Design review: an antibody Fv against a PadR family transcriptional regulator

The surface this antibody covers has two parts: one face of a helix, lined with methionines and carrying charged residues, and a neighboring patch of strands and loops that is mostly small or greasy. The target is a PadR family transcriptional regulator from Eubacteriales, a family of DNA-binding proteins that control gene expression. The structures and the outcomes below are all computed, by comparing modelled interfaces, and none is measured.

Target sequence: MANPKYGRHLPAFILLFLTKGSTYGSALLNRMKEEMPYNFSDGPAVYRALNELEKEEAVIAQWDTSAKGAAKKCYTITDKGMMMLTEFRKELDQLKKNMEYFLSEFDKIEDREENQ
Starting design, heavy and light: VH: DVQLQESGPSLVKPSQTLSLTCSVTGDSISSDFWSWIRKFPGNRLEYMGYVLEDDVTLYNPSLKSRISITRDTSKNQYYLDLNSVTTEDTATYYCANFGLDYWGQGTLVTVSA VL: DIVLTQSPATLSVTPGNSVSLSCRASQSVYLGFHWYQQKSHESPRLLIKYVNQLQSGIPSRFSGSGSGTDFTLSINSVETEDFGMYFCQQTNGLLYTFGGGTKLEIK

Here is the predicted structure of the unmutated complex.
Amino acid sequence: MANPKYGRHLPAFILLFLTKGSTYGSALLNRMKEEMPYNFSDGPAVYRALNELEKEEAVIAQWDTSAKGAAKKCYTITDKGMMMLTEFRKELDQLKKNMEYFLSEFDKIEDREENQ
Amino acid sequence: DVQLQESGPSLVKPSQTLSLTCSVTGDSISSDFWSWIRKFPGNRLEYMGYVLEDDVTLYNPSLKSRISITRDTSKNQYYLDLNSVTTEDTATYYCANFGLDYWGQGTLVTVSA
Amino acid sequence: DIVLTQSPATLSVTPGNSVSLSCRASQSVYLGFHWYQQKSHESPRLLIKYVNQLQSGIPSRFSGSGSGTDFTLSINSVETEDFGMYFCQQTNGLLYTFGGGTKLEIK
């Protein structure tokens, strides 16, 4: 398991990437590794998150047997998944504002020490 | 139950802006994404775009320079503005939710000199 | 840029017979594929989502099938209320497109 703190938002990123088109889990994992500035997630975590999203009906899946080799499970974001993604956006926006506040106040520590 | 109703002019002159209103009842406009779709003569349907929040929209690339979709939560309404219209914009315009399971009745807008 | 091609453009049927309507996508749309009905002077009505999920209130004589690029709407024992236009739609990614429609009319 990657860092548990960053794993809490893994479903949000999965849904975000699925808005770019349906795909299967390994392709999704590779895209996340290539595109995210900091990717703390691993294969098992992504597949567990996909399973939970499917249970919540945020994604639906179909086995694709048209390719060579083993059948692949392809995931599609649903309308419910899109609505969940908007709730994640609100949560992440609030978190971003708090993190910007923290960093701004942290940077002021040096300034306050110089002026005292 | 959710109900949607389009309103606006039925005739617009070329080069003007087509402006439509969708009034939503039975649910808060804040609870969904809201879409505009149009149907041309000859039965071709085109997805125009959606709005979620004032600054969160998606527009069909073919319309991106001319379209604006906005909303007003205090009136429970959302809007379509399509700039610089031509006769090719003559269509029946529909408002709908994101899932396209609730549609307005549609309003025919004719663009003619 | 996903083009959906519906065939036939017009399909004449006697009530009681069964029909199949075809929609072909220019590239794979996976499960992001849906069917709508539009009767004269009405708004479109969602029939089937995600290839084969029949929507609430839609009669069980309607069914959807297909995968990849080829999709079918089947109507078993067509009733007089079923006549009208049928459209396919894809939602793979955020650029949604519709097919050109099939008109189902009485023979």
């Amino acid at each position: 398991m990657a860092n548990p703190k960053y794993g809490r938002h893994l479903p949000a990123f999965i849904l975000l990437f699925l808005t770019k088109g349906s795909t299967y889990g390994s392709a999704l994992l590779n895209r996340m590794k290539e595109e995210m500035p900091y990717n703390f997630s691993d294969g098992p975590a992504v597949y567990r998150a996909l399973n939970e999203l499917e249970k919540e009906e945020a994604v639906i899946a179909q086995w694709d047997t048209s390719a060579k080799g083993a059948a692949k499970k392809c995931y599609t974001i649903t309308d419910k998944g899109m609505m969940m993604l908007t709730e994640f956006r609100k949560e992440l926006d609030q978190l971003k504002k708090n993190m910007e506040y923290f960093l701004s106040e942290f940077d002021k520590i040096e300034d306050r020490e110089e002026n005292q | 139950d959710v109900q949607l109703q389009e309103s606006g002019p039925s005739l617009v002159k070329p080069s003007q802006t087509l402006s439509l209103t969708c009034s939503v009842t039975g649910d808060s406009i804040s609870s969904d994404f809201w879409s505009w779709i149009r149907k041309f003569p000859g039965n071709r349907l085109e997805y125009m775009g959606y709005v979620l929040e004032d600054d969160v929209t998606l527009y069909n690339p073919s319309l991106k320079s001319r379209i604006s979709i906005t909303r007003d939560t205090s009136k429970n309404q959302y809007y379509l503005d399509l700039n610089s219209v031509t006769t090719e914009d003559t269509a029946t315009y529909y408002c709908a939710n994101f899932g396209l399971d609730y549609w307005g009745q549609g309003t025919l807008v004719t663009v003619s000199a | 840029d996903i083009v959906l091609t519906q065939s036939p453009a017009t399909l004449s049927v006697t009530p009681g017979n069964s029909v199949s309507l075809s929609c072909r996508a220019s590239q794979s749309v996976y499960l992001g594929f849906h069917w709508y009905q539009q009767k004269s002077h009405e708004s479109p009505r969602l029939l089937i989502k995600y290839v084969n999920q029949l929507q609430s209130g839609i009669p069980s004589r309607f069914s959807g099938s297909g995968s990849g690029t080829d999709f079918t709407l089947s109507i078993n024992s067509v009733e007089t209320e079923d006549f009208g236009m049928y459209f396919c739609q894809q939602t793979n990614g955020l650029l949604y497109t519709f097919g050109g429609g099939t008109k189902l009319e009485i023979k």

Residues are numbered sequentially along each chain, not by an antibody scheme. In the starting model, the heavy chain lies over the target's helix. Heavy Phe33 (CDR-H1) rests against target Met82, Met83 and Thr86, heavy Leu52 (CDR-H2) against Thr86, and heavy Phe98 (CDR-H3) against Met82, while heavy Glu53 (CDR-H2) forms a salt bridge with target Arg89. The light chain covers the strands and loops through Tyr30 and Leu31 (CDR-L1), Tyr50 (CDR-L2) and Asn92 (CDR-L3), which hydrogen-bonds to target Ser22. Light Lys49, a framework residue, pairs with target Asp79. This design is the first parent sequence.

1. The first mutant carries light Leu31Arg. In CDR-L1, Leu31 nestles against target Ile60, Ala61, Gln62 and Thr76. Computed binding goes down by a large margin, and the parent sequence stays as it is. The model finds no dependable position for Arg31. The likely reason is that a long, charged side chain is a poor replacement for a compact greasy one on a largely nonpolar patch.

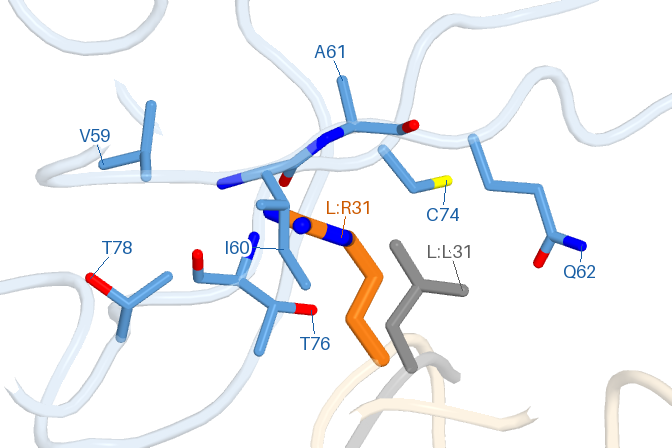
Close-up of light Leu31Arg laid onto the parent's pose, with the old side chain gray, the new one orange, and target Val59, Ile60, Ala61, Gln62, Cys74, Thr76 and Thr78 blue. The close-ups each come from a single predicted structure, whose polar contacts are dashed; some don't hold up in repeat predictions, and the text doesn't count them.

2. Light Asn52Ser changes a CDR-L2 residue that makes no lasting contact with the target. Computed binding holds level, so the parent sequence is kept. Ser52 makes no lasting contact either, which probably explains why exchanging one small polar side chain for another matters so little here.

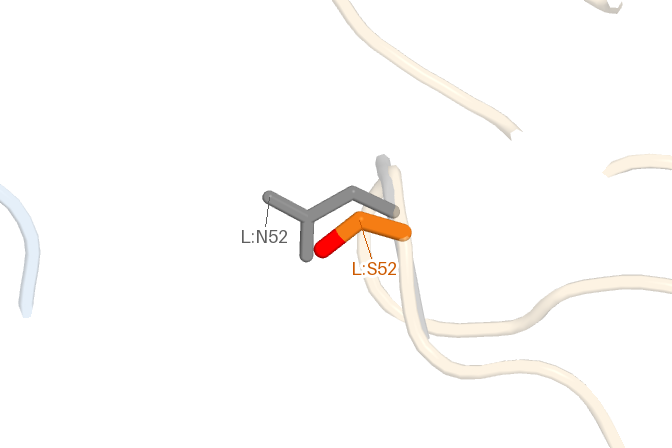
Close-up of light Asn52Ser, with no target residue close enough to be drawn.

3. In CDR-H3, heavy Phe98Arg replaces the aromatic ring that sits against target Met82. Computed binding goes down, though not drastically, and the parent sequence is unchanged. Arg98 has no reliable modelled position, so the contacts cannot say why.

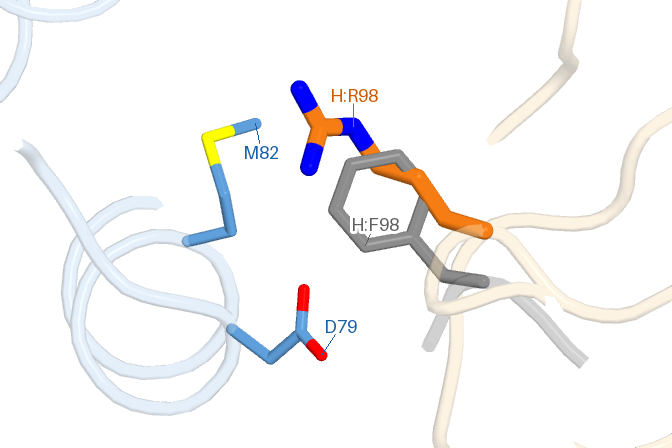
Close-up of heavy Phe98Arg with target Asp79 and Met82.

4. Heavy Ser31Glu puts an acidic side chain in CDR-H1, where Ser31 only grazes target Met83. There is no real shift in computed binding, and the parent sequence carries on. Glu31 touches Met83 just as lightly. Methionine offers no charge to pair with, so the new acid probably has little to gain there.

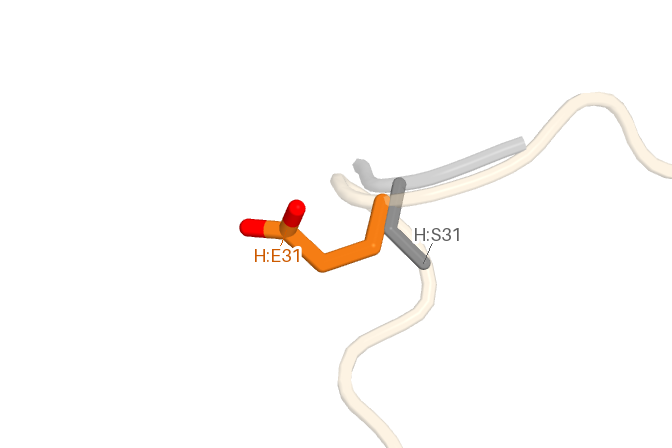
Close-up of heavy Ser31Glu, with no target residue close enough to be drawn.

5. The next mutant has light Gly32Ala, beside Leu31 in CDR-L1. Gly32 has only a slight contact with target Thr76. Computed binding goes up, and Ala32 joins the parent sequence. The modelled contact with Thr76 is as slight as before, so the contacts do not account for the gain; all that can be said is that one extra methyl group appears to fit.

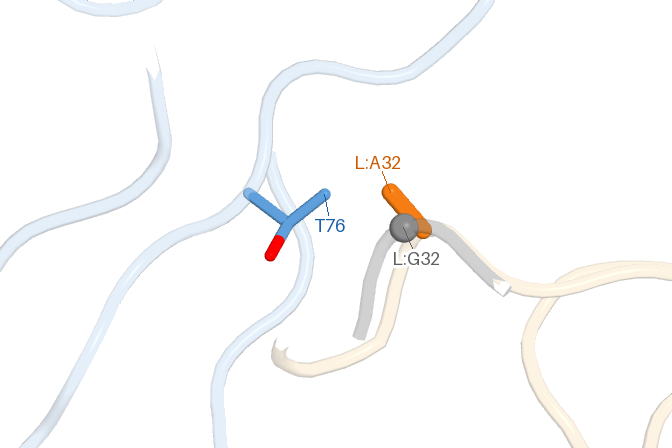
Close-up of light Gly32Ala with target Thr76.

6. Heavy Val56Thr acts at the edge of CDR-H2, where Val56 lightly meets target Arg89. This time computed binding goes down, and Val56 is retained. Thr56 meets Arg89 no more closely, but heavy Glu53 now lies near target Glu87. Repulsion between those two acids may contribute to the loss.

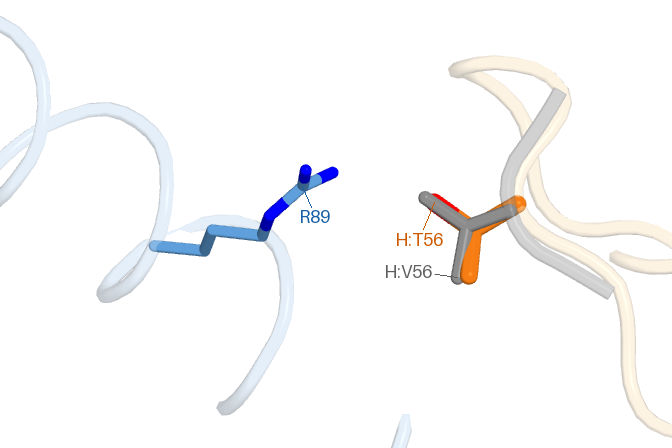
Close-up of heavy Val56Thr with target Arg89.

7. Light Tyr30Gln removes an aromatic residue from CDR-L1. Tyr30 lies against target Ser22 and Cys74. The drop in computed binding is large, and the parent sequence keeps its tyrosine. Gln30 cannot be placed with any assurance. It is polar and lacks a ring, so it probably cannot replace the broad contact surface that tyrosine supplies.

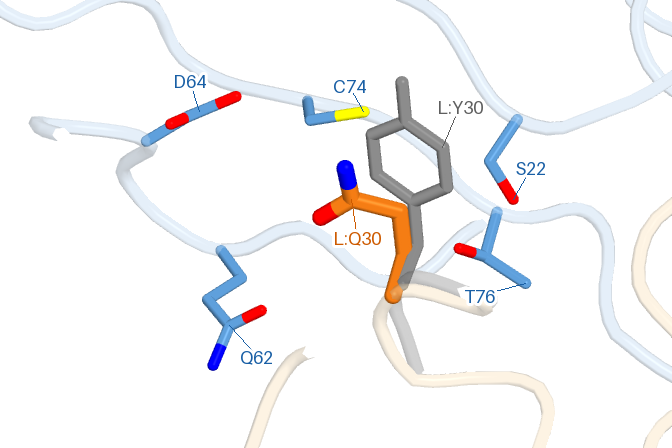
Close-up of light Tyr30Gln with target Ser22, Gln62, Asp64, Cys74 and Thr76.

8. With light Leu94Thr, a CDR-L3 side chain becomes smaller and more polar. Leu94 has a faint contact with target Thr19. Computed binding is essentially unchanged, and Leu94 remains in the parent sequence. Thr94 keeps the same faint contact, and the substitution probably matters little because so little rests on this side chain.

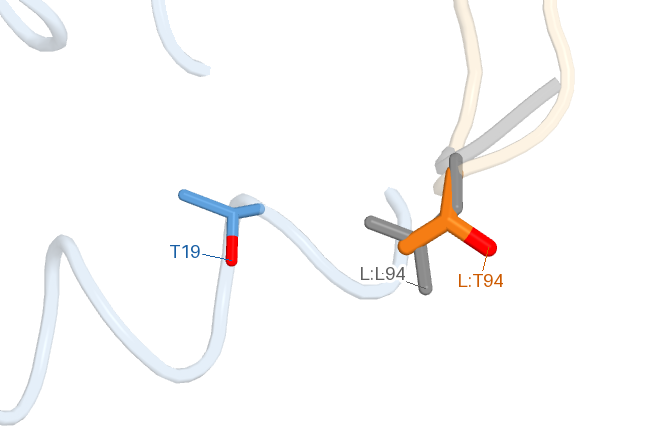
Close-up of light Leu94Thr with target Thr19.

9. Light Tyr50Thr affects a busy position in CDR-L2. Tyr50 lies against target Ile60 and Thr78, and its side chain hydrogen-bonds to the backbone of target Asp79. Computed binding falls sharply, leaving the parent sequence in place. The model gives Thr50 no trustworthy position. Threonine also has a hydroxyl, but it is much smaller and has no ring, so it probably cannot cover the same ground.

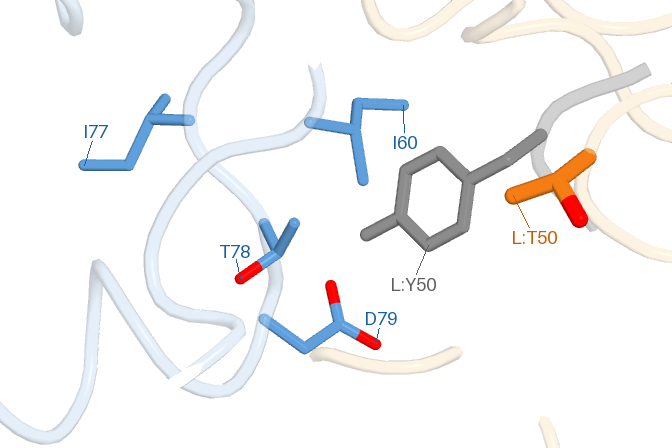
Close-up of light Tyr50Thr with target Ile60, Ile77, Thr78 and Asp79.

10. Two light-chain substitutions come together here, Leu31Pro/Tyr50Val. Leu31 touches target Ile60, Ala61 and Gln62, while Tyr50 contacts Ile60 and Thr78 and hydrogen-bonds to the backbone of Asp79. Computed binding again goes down by a large margin, and neither substitution is carried forward. Neither new side chain is placed with confidence. Valine cannot make a side-chain hydrogen bond, which may be part of the cost, but the pair does not show how much each change contributes.

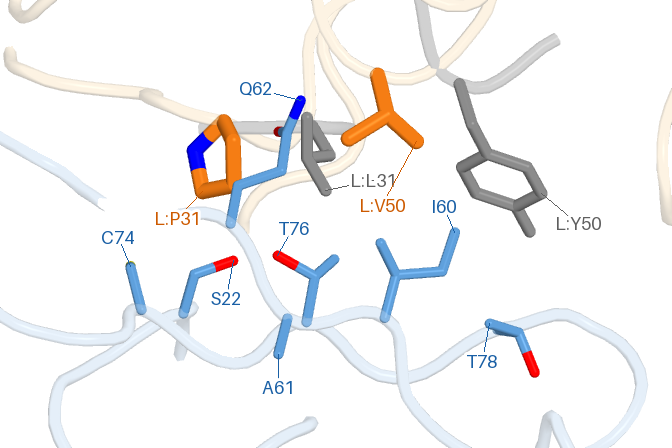
Close-up of light Leu31Pro/Tyr50Val with target Ser22, Ile60, Ala61, Gln62, Cys74, Thr76 and Thr78.

11. Heavy Val56Leu returns to the edge of CDR-H2, where Val56 has its light contact with target Arg89. Computed binding stays flat, and the parent sequence keeps valine. Leu56 makes a similarly light contact. Leucine is larger but still nonpolar, which may be why the position accepts it.

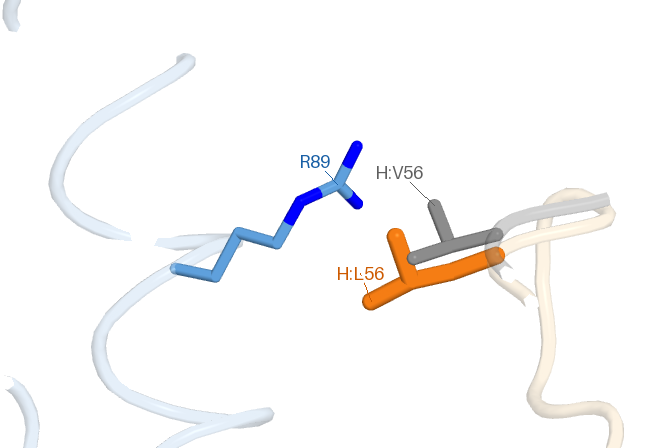
Close-up of heavy Val56Leu with target Arg89.

12. Heavy Asp54Lys reverses a charge in CDR-H2. In the parent sequence, Asp54 forms a salt bridge with target Arg89. Computed binding goes up, and Lys54 enters the parent sequence. The new lysine makes no lasting contact with the target. Since a favorable charge pair has been given up, the listed contacts do not explain the improvement.

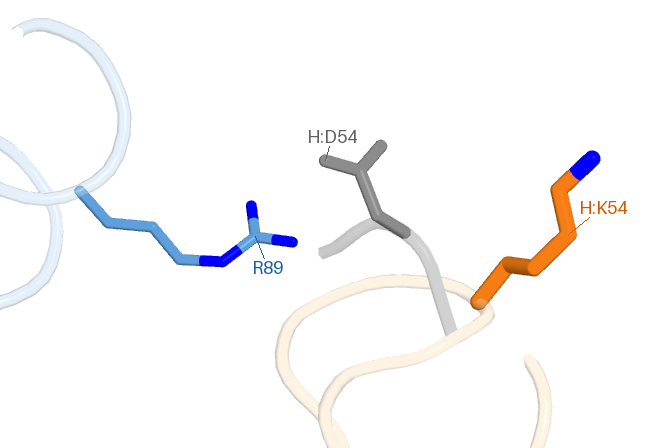
Close-up of heavy Asp54Lys with target Arg89.

13. Heavy Phe98Arg is tried again, now alongside light Ala32 and heavy Lys54. Phe98 touches target Asp79 and Met82 in this parent sequence. Computed binding goes down once more, and Phe98 stays. Arg98 is now placed clearly, in a salt bridge with Asp79 and still against Met82. Those contacts look favorable, so they leave the loss unexplained.

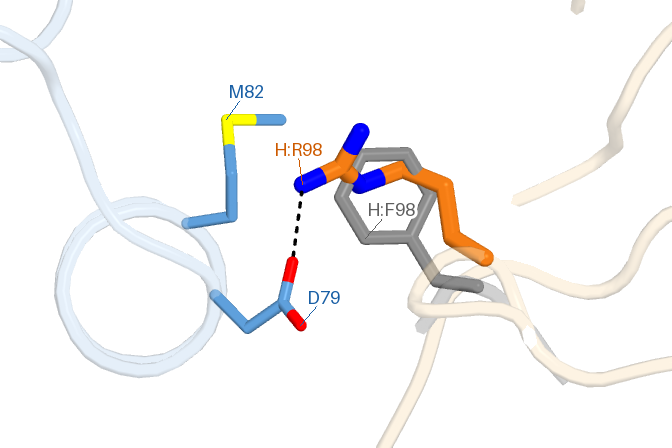
Close-up of heavy Phe98Arg with target Asp79 and Met82.

14. This mutant joins heavy Leu52Tyr to light Ala32Tyr. Leu52, in CDR-H2, rests against target Thr86, and Ala32, in CDR-L1, has only a slight contact with Thr76. The result is a large fall in computed binding, and both parent residues remain. Neither tyrosine has a dependable modelled position. Both are much bulkier than the residues they replace, so crowding is a plausible cause, but the two effects cannot be separated.

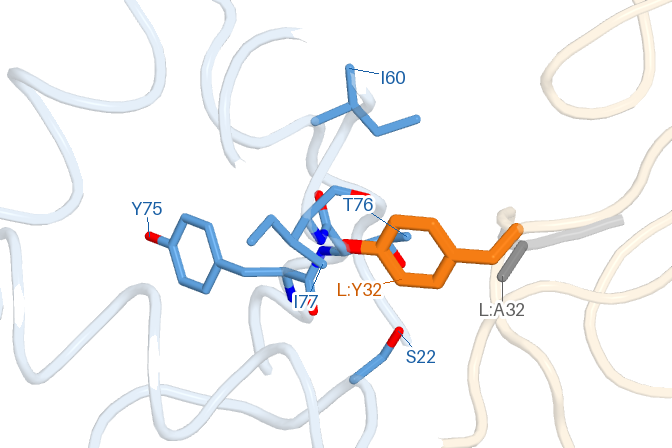
Close-up of light Ala32Tyr laid onto the parent's pose, with target Ser22, Ile60, Tyr75, Thr76 and Ile77.

15. Light Leu95Ala trims a CDR-L3 side chain that has no lasting contact with the target. Computed binding goes up, and Ala95 becomes part of the parent sequence. Ala95 makes no lasting contact either, and heavy Val56 loses its contact with target Arg89. Nothing in these contacts explains the gain.

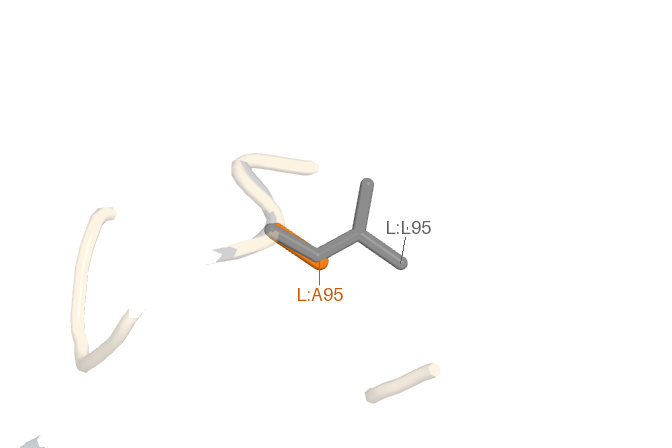
Close-up of light Leu95Ala, with no target residue close enough to be drawn.

16. Heavy Tyr50Trp/Phe98Arg pairs a CDR-H2 substitution with the CDR-H3 one seen before. Tyr50 lightly touches target Met82, and Phe98 meets Asp79 and Met82. Computed binding goes up, and both substitutions are adopted. Trp50 has no lasting target contact, while Arg98 forms a salt bridge with Asp79 and stays against Met82, just as it does in mutant 13. The different result may depend on Trp50, on the newly added light Ala95, or on both; no mutant separates them.

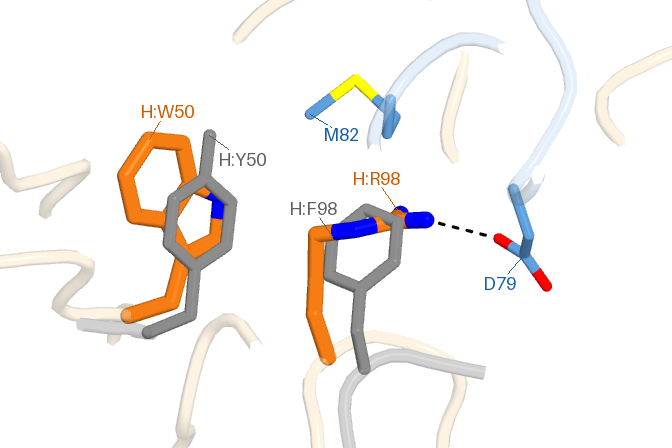
Close-up of heavy Tyr50Trp/Phe98Arg with target Asp79 and Met82.

The last mutant is the best design overall, with computed binding far above that of the starting design. It carries heavy Tyr50Trp, Asp54Lys and Phe98Arg with light Gly32Ala and Leu95Ala.

Final design, heavy and light: VH: DVQLQESGPSLVKPSQTLSLTCSVTGDSISSDFWSWIRKFPGNRLEYMGWVLEKDVTLYNPSLKSRISITRDTSKNQYYLDLNSVTTEDTATYYCANRGLDYWGQGTLVTVSA VL: DIVLTQSPATLSVTPGNSVSLSCRASQSVYLAFHWYQQKSHESPRLLIKYVNQLQSGIPSRFSGSGSGTDFTLSINSVETEDFGMYFCQQTNGLAYTFGGGTKLEIK

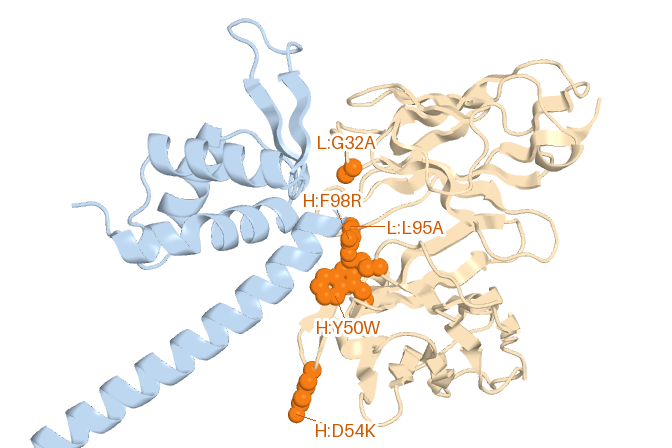
The whole final complex, with the target pale blue, the antibody pale orange, and the side chains that differ from the start shown as orange spheres.

What this target wants from a binder, as far as the predictions go, begins with the light chain. They favor tyrosine at light 30 and 50, where the ring covers the strand and loop patch, and leucine at light 31, against Ile60, Ala61 and Gln62. Avoid arginine at 31, glutamine at 30 and threonine at 50. Proline at 31 and valine at 50 are also doubtful, though they were only tried together. Light 32 favors alanine over glycine; tyrosine there looks risky, but was tested only alongside heavy Leu52Tyr.

On the helix, the model keeps nonpolar side chains at heavy 33 and 52, facing the methionines and Thr86, and an acid at heavy 53 for Arg89. Light Lys49 answers Asp79, and light Asn92 hydrogen-bonds to Ser22. Of these, only heavy 52 was varied, and never alone. Heavy Asp101 ends up near Asp79, an acid beside an acid, and is an untested place to look for improvement.

Heavy 98 depends on its surroundings: arginine is predicted to hurt in two parent sequences and appears in the best design only with Trp50 and light Ala95 present. Lysine at heavy 54 and alanine at light 95 are favored for reasons the contacts do not reveal. Heavy 56 accepts valine or leucine but not threonine. Heavy 31, light 52 and light 94 each tolerate the one substitution tried, so they offer room to adjust other properties.